Scientist: A loop histidine sits in the site we're considering on this RmlC-type cupin domain-containing protein from Pseudomonadota. The binder is an antibody Fv.

Target: MIVDENMPNLADIKPEDRRVSNIRNGKFVTLISDGVEDGSVLQLNDDKPLGTGFHIYRMAAGETTVAHQHASDEEFYIIEGDIIDHDVTRYGAGDLVWLRKGTEHTSYSPNGCLIVVYLEA

Starting design: VH: EVQLVQSGAEVKKPGESLKISCKGSGYTSKHNFIGWVRQMPGKGLEWMGIINVNYGGTRYSPSFQGQVTISADKSITTAYLQWSSLKASDTAMYYCARLGEKSAFHYWGQGTLVTVSS VL: DIVMTQTPLSSPVTLGQPASISCRSSQSLSKPFFDSYVSWLQQRPGQPPRLLIYDVSKRFSGVPDRFSGSGAGTDFTLKISRVEAEDVGVYYCMQSVGDPPTFGGGTKVEIK

Co-folded model of the target and the binder:
Amino acid sequence: MIVDENMPNLADIKPEDRRVSNIRNGKFVTLISDGVEDGSVLQLNDDKPLGTGFHIYRMAAGETTVAHQHASDEEFYIIEGDIIDHDVTRYGAGDLVWLRKGTEHTSYSPNGCLIVVYLEA
Amino acid sequence: EVQLVQSGAEVKKPGESLKISCKGSGYTSKHNFIGWVRQMPGKGLEWMGIINVNYGGTRYSPSFQGQVTISADKSITTAYLQWSSLKASDTAMYYCARLGEKSAFHYWGQGTLVTVSS
Amino acid sequence: DIVMTQTPLSSPVTLGQPASISCRSSQSLSKPFFDSYVSWLQQRPGQPPRLLIYDVSKRFSGVPDRFSGSGAGTDFTLKISRVEAEDVGVYYCMQSVGDPPTFGGGTKVEIK
């Protein structure tokens, strides 16, 4: 392919401006909520508080989440496993979920789960 | 020790209502998921639905949606299974079971035999 | 619904001899990140079901080590290495990968 010599050059992305991790071998960090372990997260954007913004959230089988009221909408996608909210609504792999700001929930993951989450700080 | 204790056997006529109970003890948990399982005479096990005793939410098997009502009283750690109008085909043993990790039912009640005959 | 098919329907066994019970699912239960969610229940005559094996191969508390589970994909097995008189009853497999959870039809173990 011949490139027009008047096209703007596109600069390489600087190493400090890019982070990549794979969920198969990424380093999950334990999330602490109200002094209690609340699953673990793989989060690349460290400008956001842990467990906020865009991250991967993981629960082991038999774990529960700490209940809290969200100041913003929570959106998530189930990669694998399941999670059951306190009202017995079950989310399984492939489900895309939106919870309006102001909702409060606590959940149980009987099988464990791996979830993509967006939660604005 | 975890225990699930169910209410006693029932003999009913078609058209009558019935509410049976399952009382849990020996555990504390943020969530308390109790499932109900039917076993018709000489047959296998069928999952009917599940309730979070601590919050009251329910989910039903499609085969049982609208056929029974599952409810709870968290103050006494008790789940209920209820019929508004029994049929002869409701004759069965009914078990409650507590959901645990890996989606296994770790603990089972002793069963409640319901007999519906005219 | 995921169908669980158990074989044999009946398994007469001489005391002290092994027994093997098979369970086949209508679709693969294998997952990339989490184990298959298959459990085995025992129902002795006149008694409620009790959990024997969960997560394919893990023995529940108080279950003797003569019981073992194995399998992957669509094929799962419960083995009793040396059948005892107290092992008489019906054995059920259960899957909980899908919703709703479903049970196999049962396998009756009896002493011949």

How does the antibody meet that histidine?

Colleague: H:H31, H:N52 and H:Y55 gather around it, at H86. H: and L: mark the heavy and light chains, target residues have no prefix, and numbering is sequential along each chain. Elsewhere, CDR-H3 runs past Y108, P110 and N111, while CDR-L1 surrounds E80. All these structures and binding effects are computed, not measured, and may be mistaken.

Scientist: Would the first trial, H:Y55D + H:E101L, count as affinity-maturing?

Colleague: No, predicted affinity erodes sharply. H:Y55 rests against H86 and T106, while H:E101 touches A61 and hydrogen-bonds to Y108 through its backbone. The variant has no reliable pose, so the cost of losing the aromatic ring is only an inference. The start remains the parent, our best design so far.

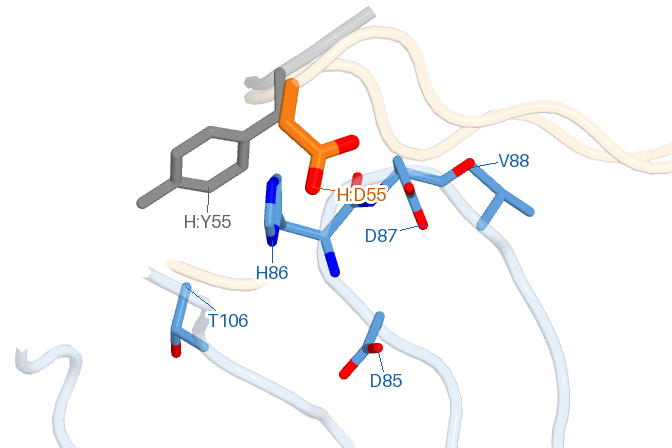
H:Y55D overlaid on the parent's pose near H86 and T106, with the old side chain gray, the new one orange and target residues blue. In every panel, a dashed line is a polar contact in that particular model; the text counts only contacts that most of the models share.

Scientist: Does L:K31R + L:Y37F do anything to binding?

Colleague: Yes, it greatly weakens predicted binding. L:K31 lies against E80, and L:Y37 contacts N111 and hydrogen-bonds to its backbone. Phenylalanine lacks the hydroxyl for that bond, but the variant can't be placed confidently, leaving the cause open.

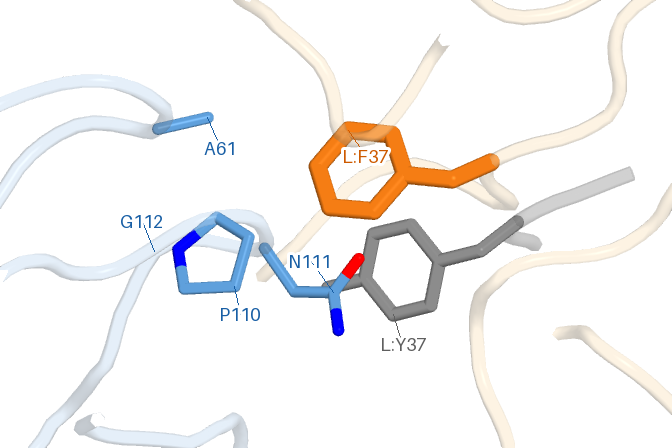
L:Y37F near P110, N111 and G112.

Scientist: What is the impact of H:G57R + L:Y37R on binding strength?

Colleague: Computed strength decreases. H:G57 only grazes H86, D87 and V88, and L:Y37 sits on N111. Two long, charged side chains may be hard to accommodate, though there is no dependable structure to show it.

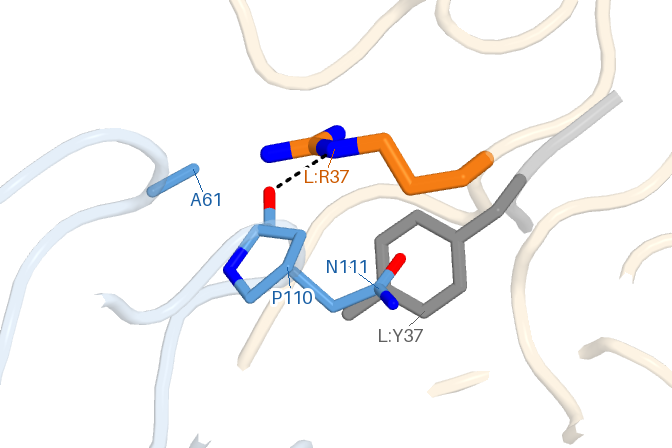
L:Y37R near A61, P110 and N111.

Scientist: Would H:K102G + L:P32E mature affinity?

Colleague: Yes, predicted affinity improves, and this becomes the parent. Where proline merely brushes E80, L:E32 makes a backbone hydrogen bond to it and a salt bridge with R24. H:G102 gives up lysine's contact with A61 but keeps the backbone bond to P110, and neighboring H:S103 gains a hydrogen bond to D82. The new charge pair plausibly helps, although neither mutation is tested alone.

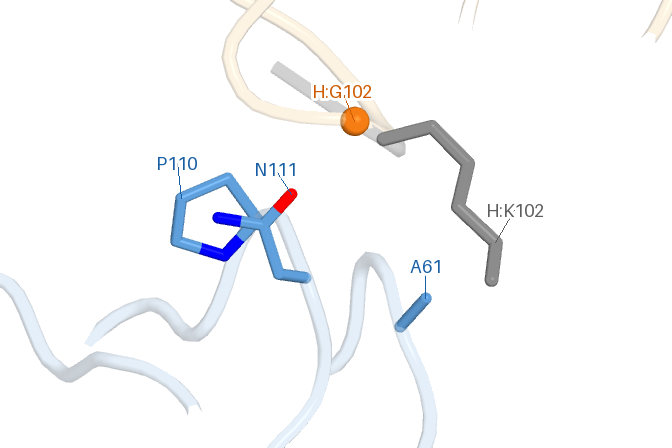
H:K102G beside A61, P110 and N111.

Scientist: Does H:E101L + L:K31G change binding at all?

Colleague: Not really, it's predicted to be neutral, so the parent stays. Leucine still touches A61 but loses the backbone bond to Y108, and glycine nearly lets go of E80. Tolerance of H:E101L here suggests that H:Y55D is the more damaging half of the first trial.

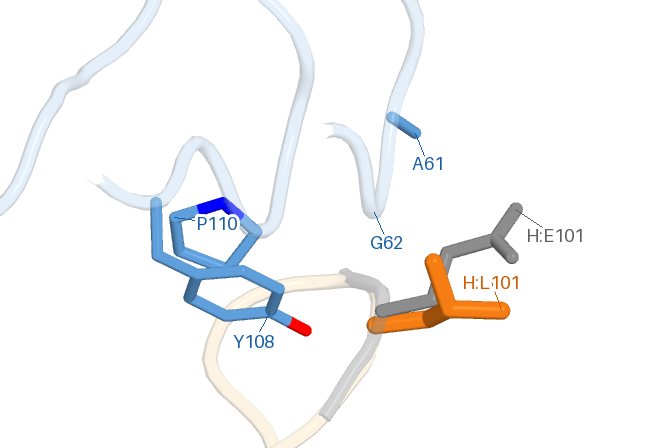
H:E101L among A61, G62, Y108 and P110.

Scientist: How does H:S103I + L:F34G affect binding strength?

Colleague: Modelled strength is essentially unaffected, and neither mutation is kept. Isoleucine trades serine's hydrogen bonds to D82 and N111 for packing against D82, R90 and P110. Glycine abandons the phenylalanine's contacts, including E80, G112, C113 and L114. The contacts don't explain why that costs so little, though the mutations might offset each other.

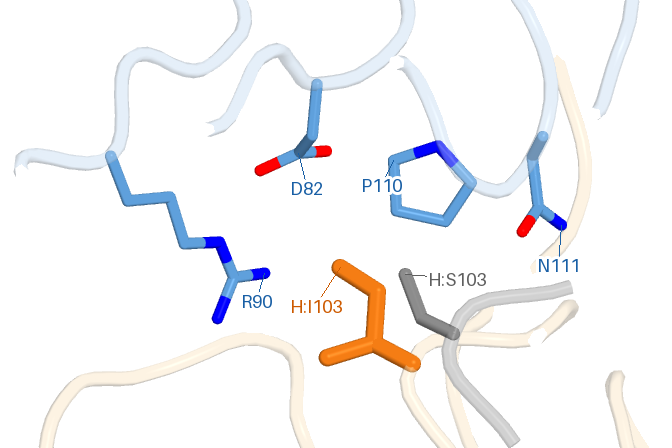
H:S103I among D82, R90, P110 and N111.

Scientist: Is H:T58S + L:Y37G an affinity-maturing change?

Colleague: Yes, computed affinity rises, and both mutations enter the parent. Either residue at H:58 only skims D87 and V88, and glycine gives up most of the tyrosine's contact with N111. Meanwhile L:F34 reaches R58, and L:V97 and L:D99 engage R90. Since the phenylalanine and arginine variants at L:37 fare poorly, removing bulk may let nearby loops settle, but each comes with a second mutation.

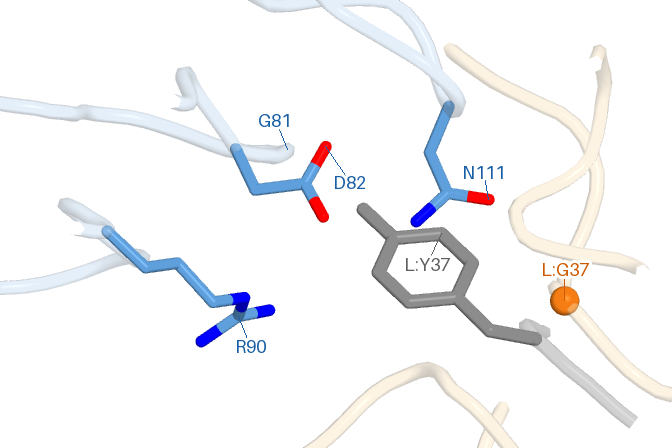
L:Y37G near G81, D82, R90 and N111.

Scientist: Does L:K31T + L:S96G make any difference?

Colleague: Yes, it strengthens predicted binding, giving a new parent. Threonine keeps lysine's contact with E80. L:S96 hardly reaches the target, whereas glycine forms a backbone hydrogen bond to N111. Glycine's flexibility may allow that approach, though the credit belongs to the pair.

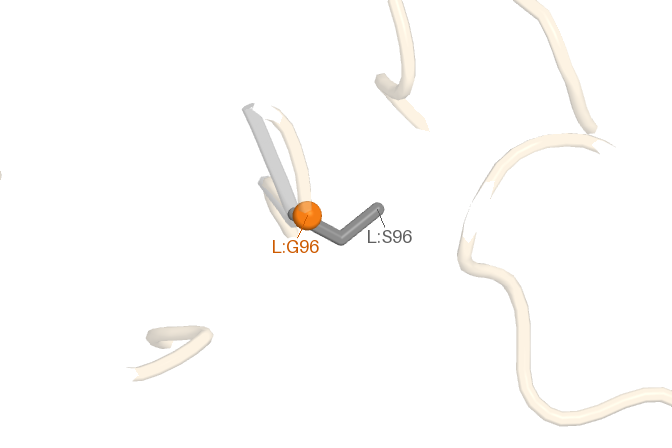
L:S96G, with no target residue close enough to draw.

Scientist: What does H:G100L + H:S103T do to binding strength?

Colleague: It decreases in the prediction. Threonine leans on P110 without serine's hydrogen bonds to D82 and N111. Leucine, like glycine, only grazes Y108, while H:H31 and H:E101 lose contacts with that residue and others gain them. The added bulk may rearrange CDR-H3 unfavorably.

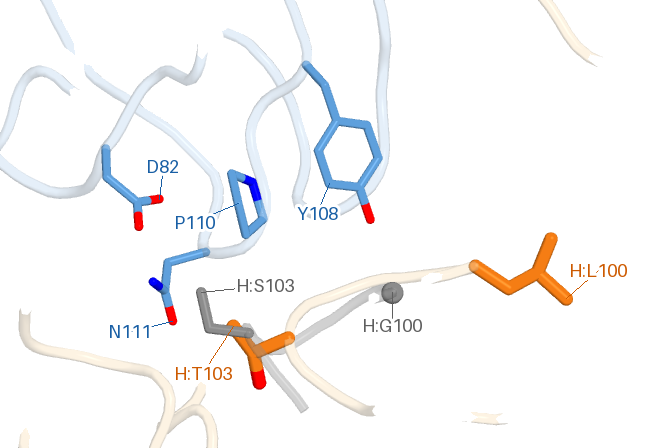
H:G100L + H:S103T near D82, Y108, P110 and N111.

Scientist: Would H:G57N + H:S103K count as maturation?

Colleague: No, expected affinity falls steeply. Asparagine adds packing against D87. Lysine replaces serine's hydrogen bonds with a salt bridge to D82, but also approaches the positive R90, which loses its contact with H:R59. Repulsion may outweigh the new attraction.

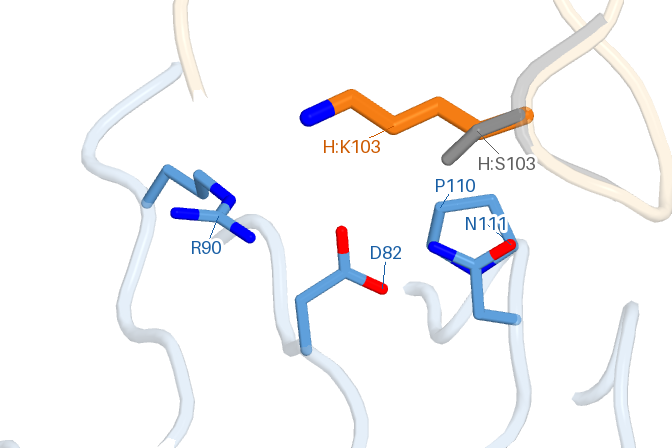
H:S103K near D82, R90, P110 and N111.

Scientist: Does H:Y55R + H:S103L affect binding?

Colleague: Yes, modelled binding is much weaker. Arginine keeps the tyrosine's contact with H86 but not T106, and H:H31 loses both its hydrogen bond to T106 and its packing against T64. Leucine touches D82, P110 and N111 without serine's hydrogen bonds. Either disturbance could contribute.

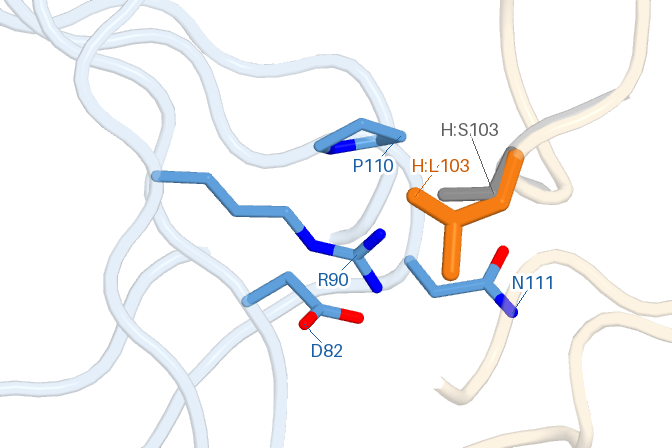
H:S103L among D82, R90, P110 and N111.

Scientist: And the impact of H:R59N + H:S103E?

Colleague: Predicted binding strength decreases. Asparagine still touches V88 but lacks arginine's hydrogen bond to that backbone and its contact with R90. Glutamate at H:103 mirrors lysine, pairing with R90 while approaching the negative D82. A charge of either sign seems to meet an unfriendly neighbor there.

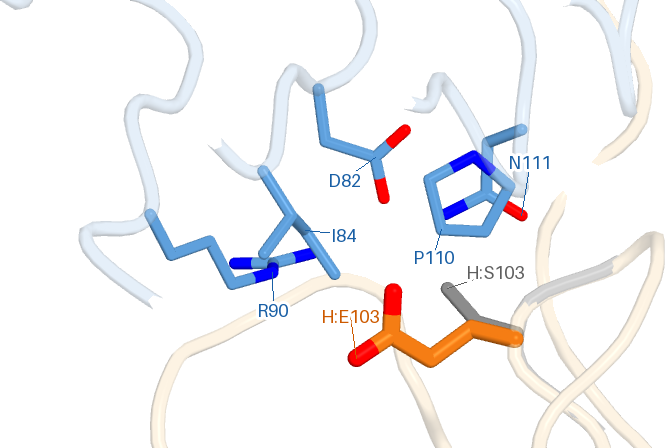
H:S103E near D82, I84, R90 and P110.

Scientist: Would H:Y55S + L:F33R improve affinity?

Colleague: No, computed affinity erodes badly. Serine hydrogen-bonds to the H86 backbone but leaves T106. L:F33 lies across I23, R24, E80 and L114, and arginine there gains a salt bridge with E80 while bringing positive charge close to R24. That repulsion, or the loss of either ring, could be responsible.

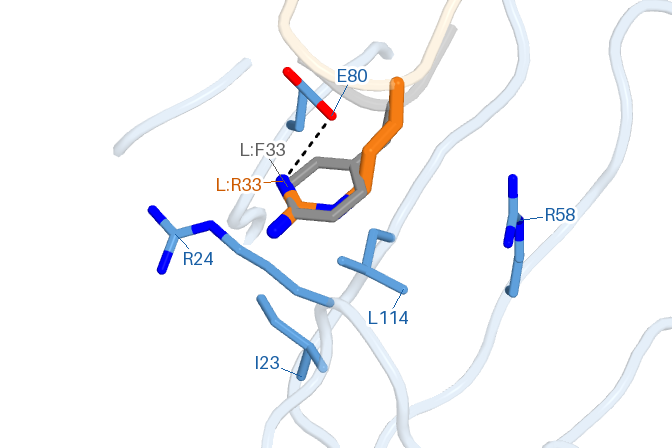
L:F33R among I23, R24, E80 and L114.

Scientist: Does H:R59D + H:S103L do anything?

Colleague: Not really, predicted binding is about level, and the parent stands. Aspartate loses arginine's hold on V88 and R90, and leucine swaps serine's hydrogen bonds for contact with P110. New backbone bonds from L:G37 to N111 and L:G96 to R90 may compensate. Leucine being tolerated here points toward H:Y55R as the main liability in its earlier pairing.

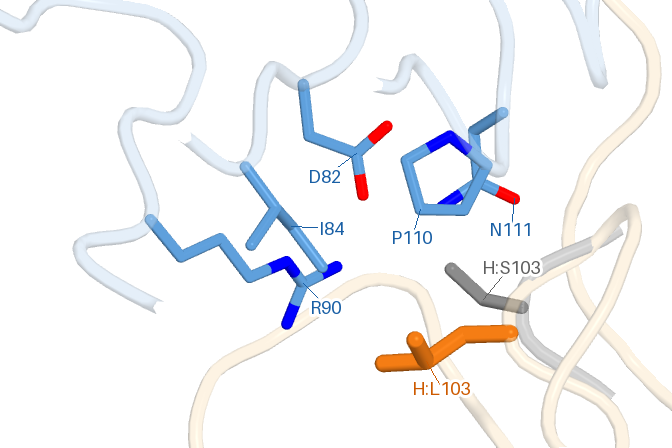
H:S103L near D82, I84, R90, P110 and N111.

Scientist: How does binding strength respond to H:S103A + L:F34Y?

Colleague: It's predicted to stay about the same, so neither mutation is kept. Alanine gives up the hydrogen bonds to D82 and N111. Tyrosine loses phenylalanine's packing against R58 and L114 but hydrogen-bonds to the backbones of M59 and C113, so gains and losses may balance.

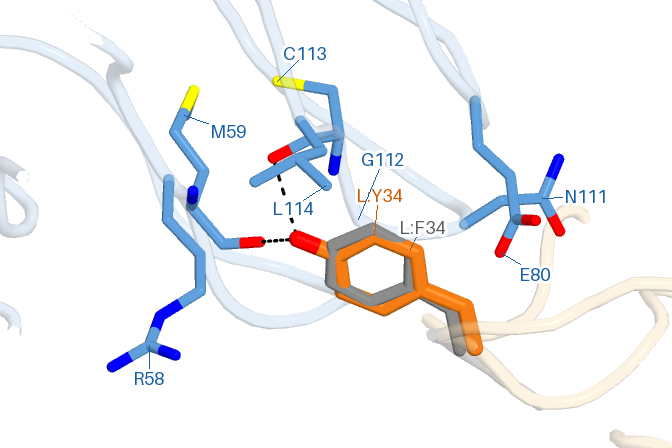
L:F34Y near R58, M59, E80, C113 and L114.

Scientist: Which design is best overall?

Colleague: The one carrying H:T58S + H:K102G + L:K31T + L:P32E + L:Y37G + L:S96G. It is predicted to bind far better than the start, with a confidently modelled interface.

Final design: VH: EVQLVQSGAEVKKPGESLKISCKGSGYTSKHNFIGWVRQMPGKGLEWMGIINVNYGGSRYSPSFQGQVTISADKSITTAYLQWSSLKASDTAMYYCARLGEGSAFHYWGQGTLVTVSS VL: DIVMTQTPLSSPVTLGQPASISCRSSQSLSTEFFDSGVSWLQQRPGQPPRLLIYDVSKRFSGVPDRFSGSGAGTDFTLKISRVEAEDVGVYYCMQGVGDPPTFGGGTKVEIK

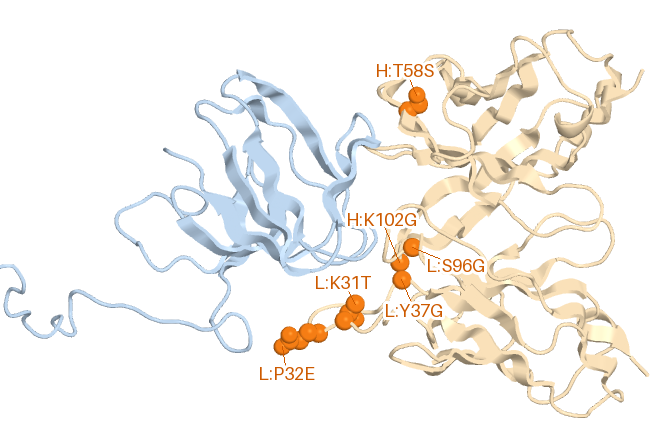
The final complex, with the target pale blue, the binder pale orange and side chains that differ from the start as orange spheres.

Scientist: So what does this target want from a binder?

Colleague: The predictions favor aromatic packing at two patches. At one, H:Y55 and H:H31 cover H86 and T106, supported by H:N52 and H:F33. Of those four only H:Y55 is varied, and every pair replacing it fares far worse. At the other, L:F33 and L:F34 lie against L114 and bond to E80 through their backbones, while the acidic L:E32 pairs with R24. L:F34 appears the more replaceable ring.

Around P110 and N111, they favor small residues: glycine at H:100, H:102, L:37 and L:96, and serine at H:103 to reach D82 and N111, although nonpolar residues there are tolerated in some pairings. They argue against either charge at H:103, positive charge at L:33 beside R24, and losing the H:55 ring. Because the mutations all come in pairs, each single-position preference remains an inference.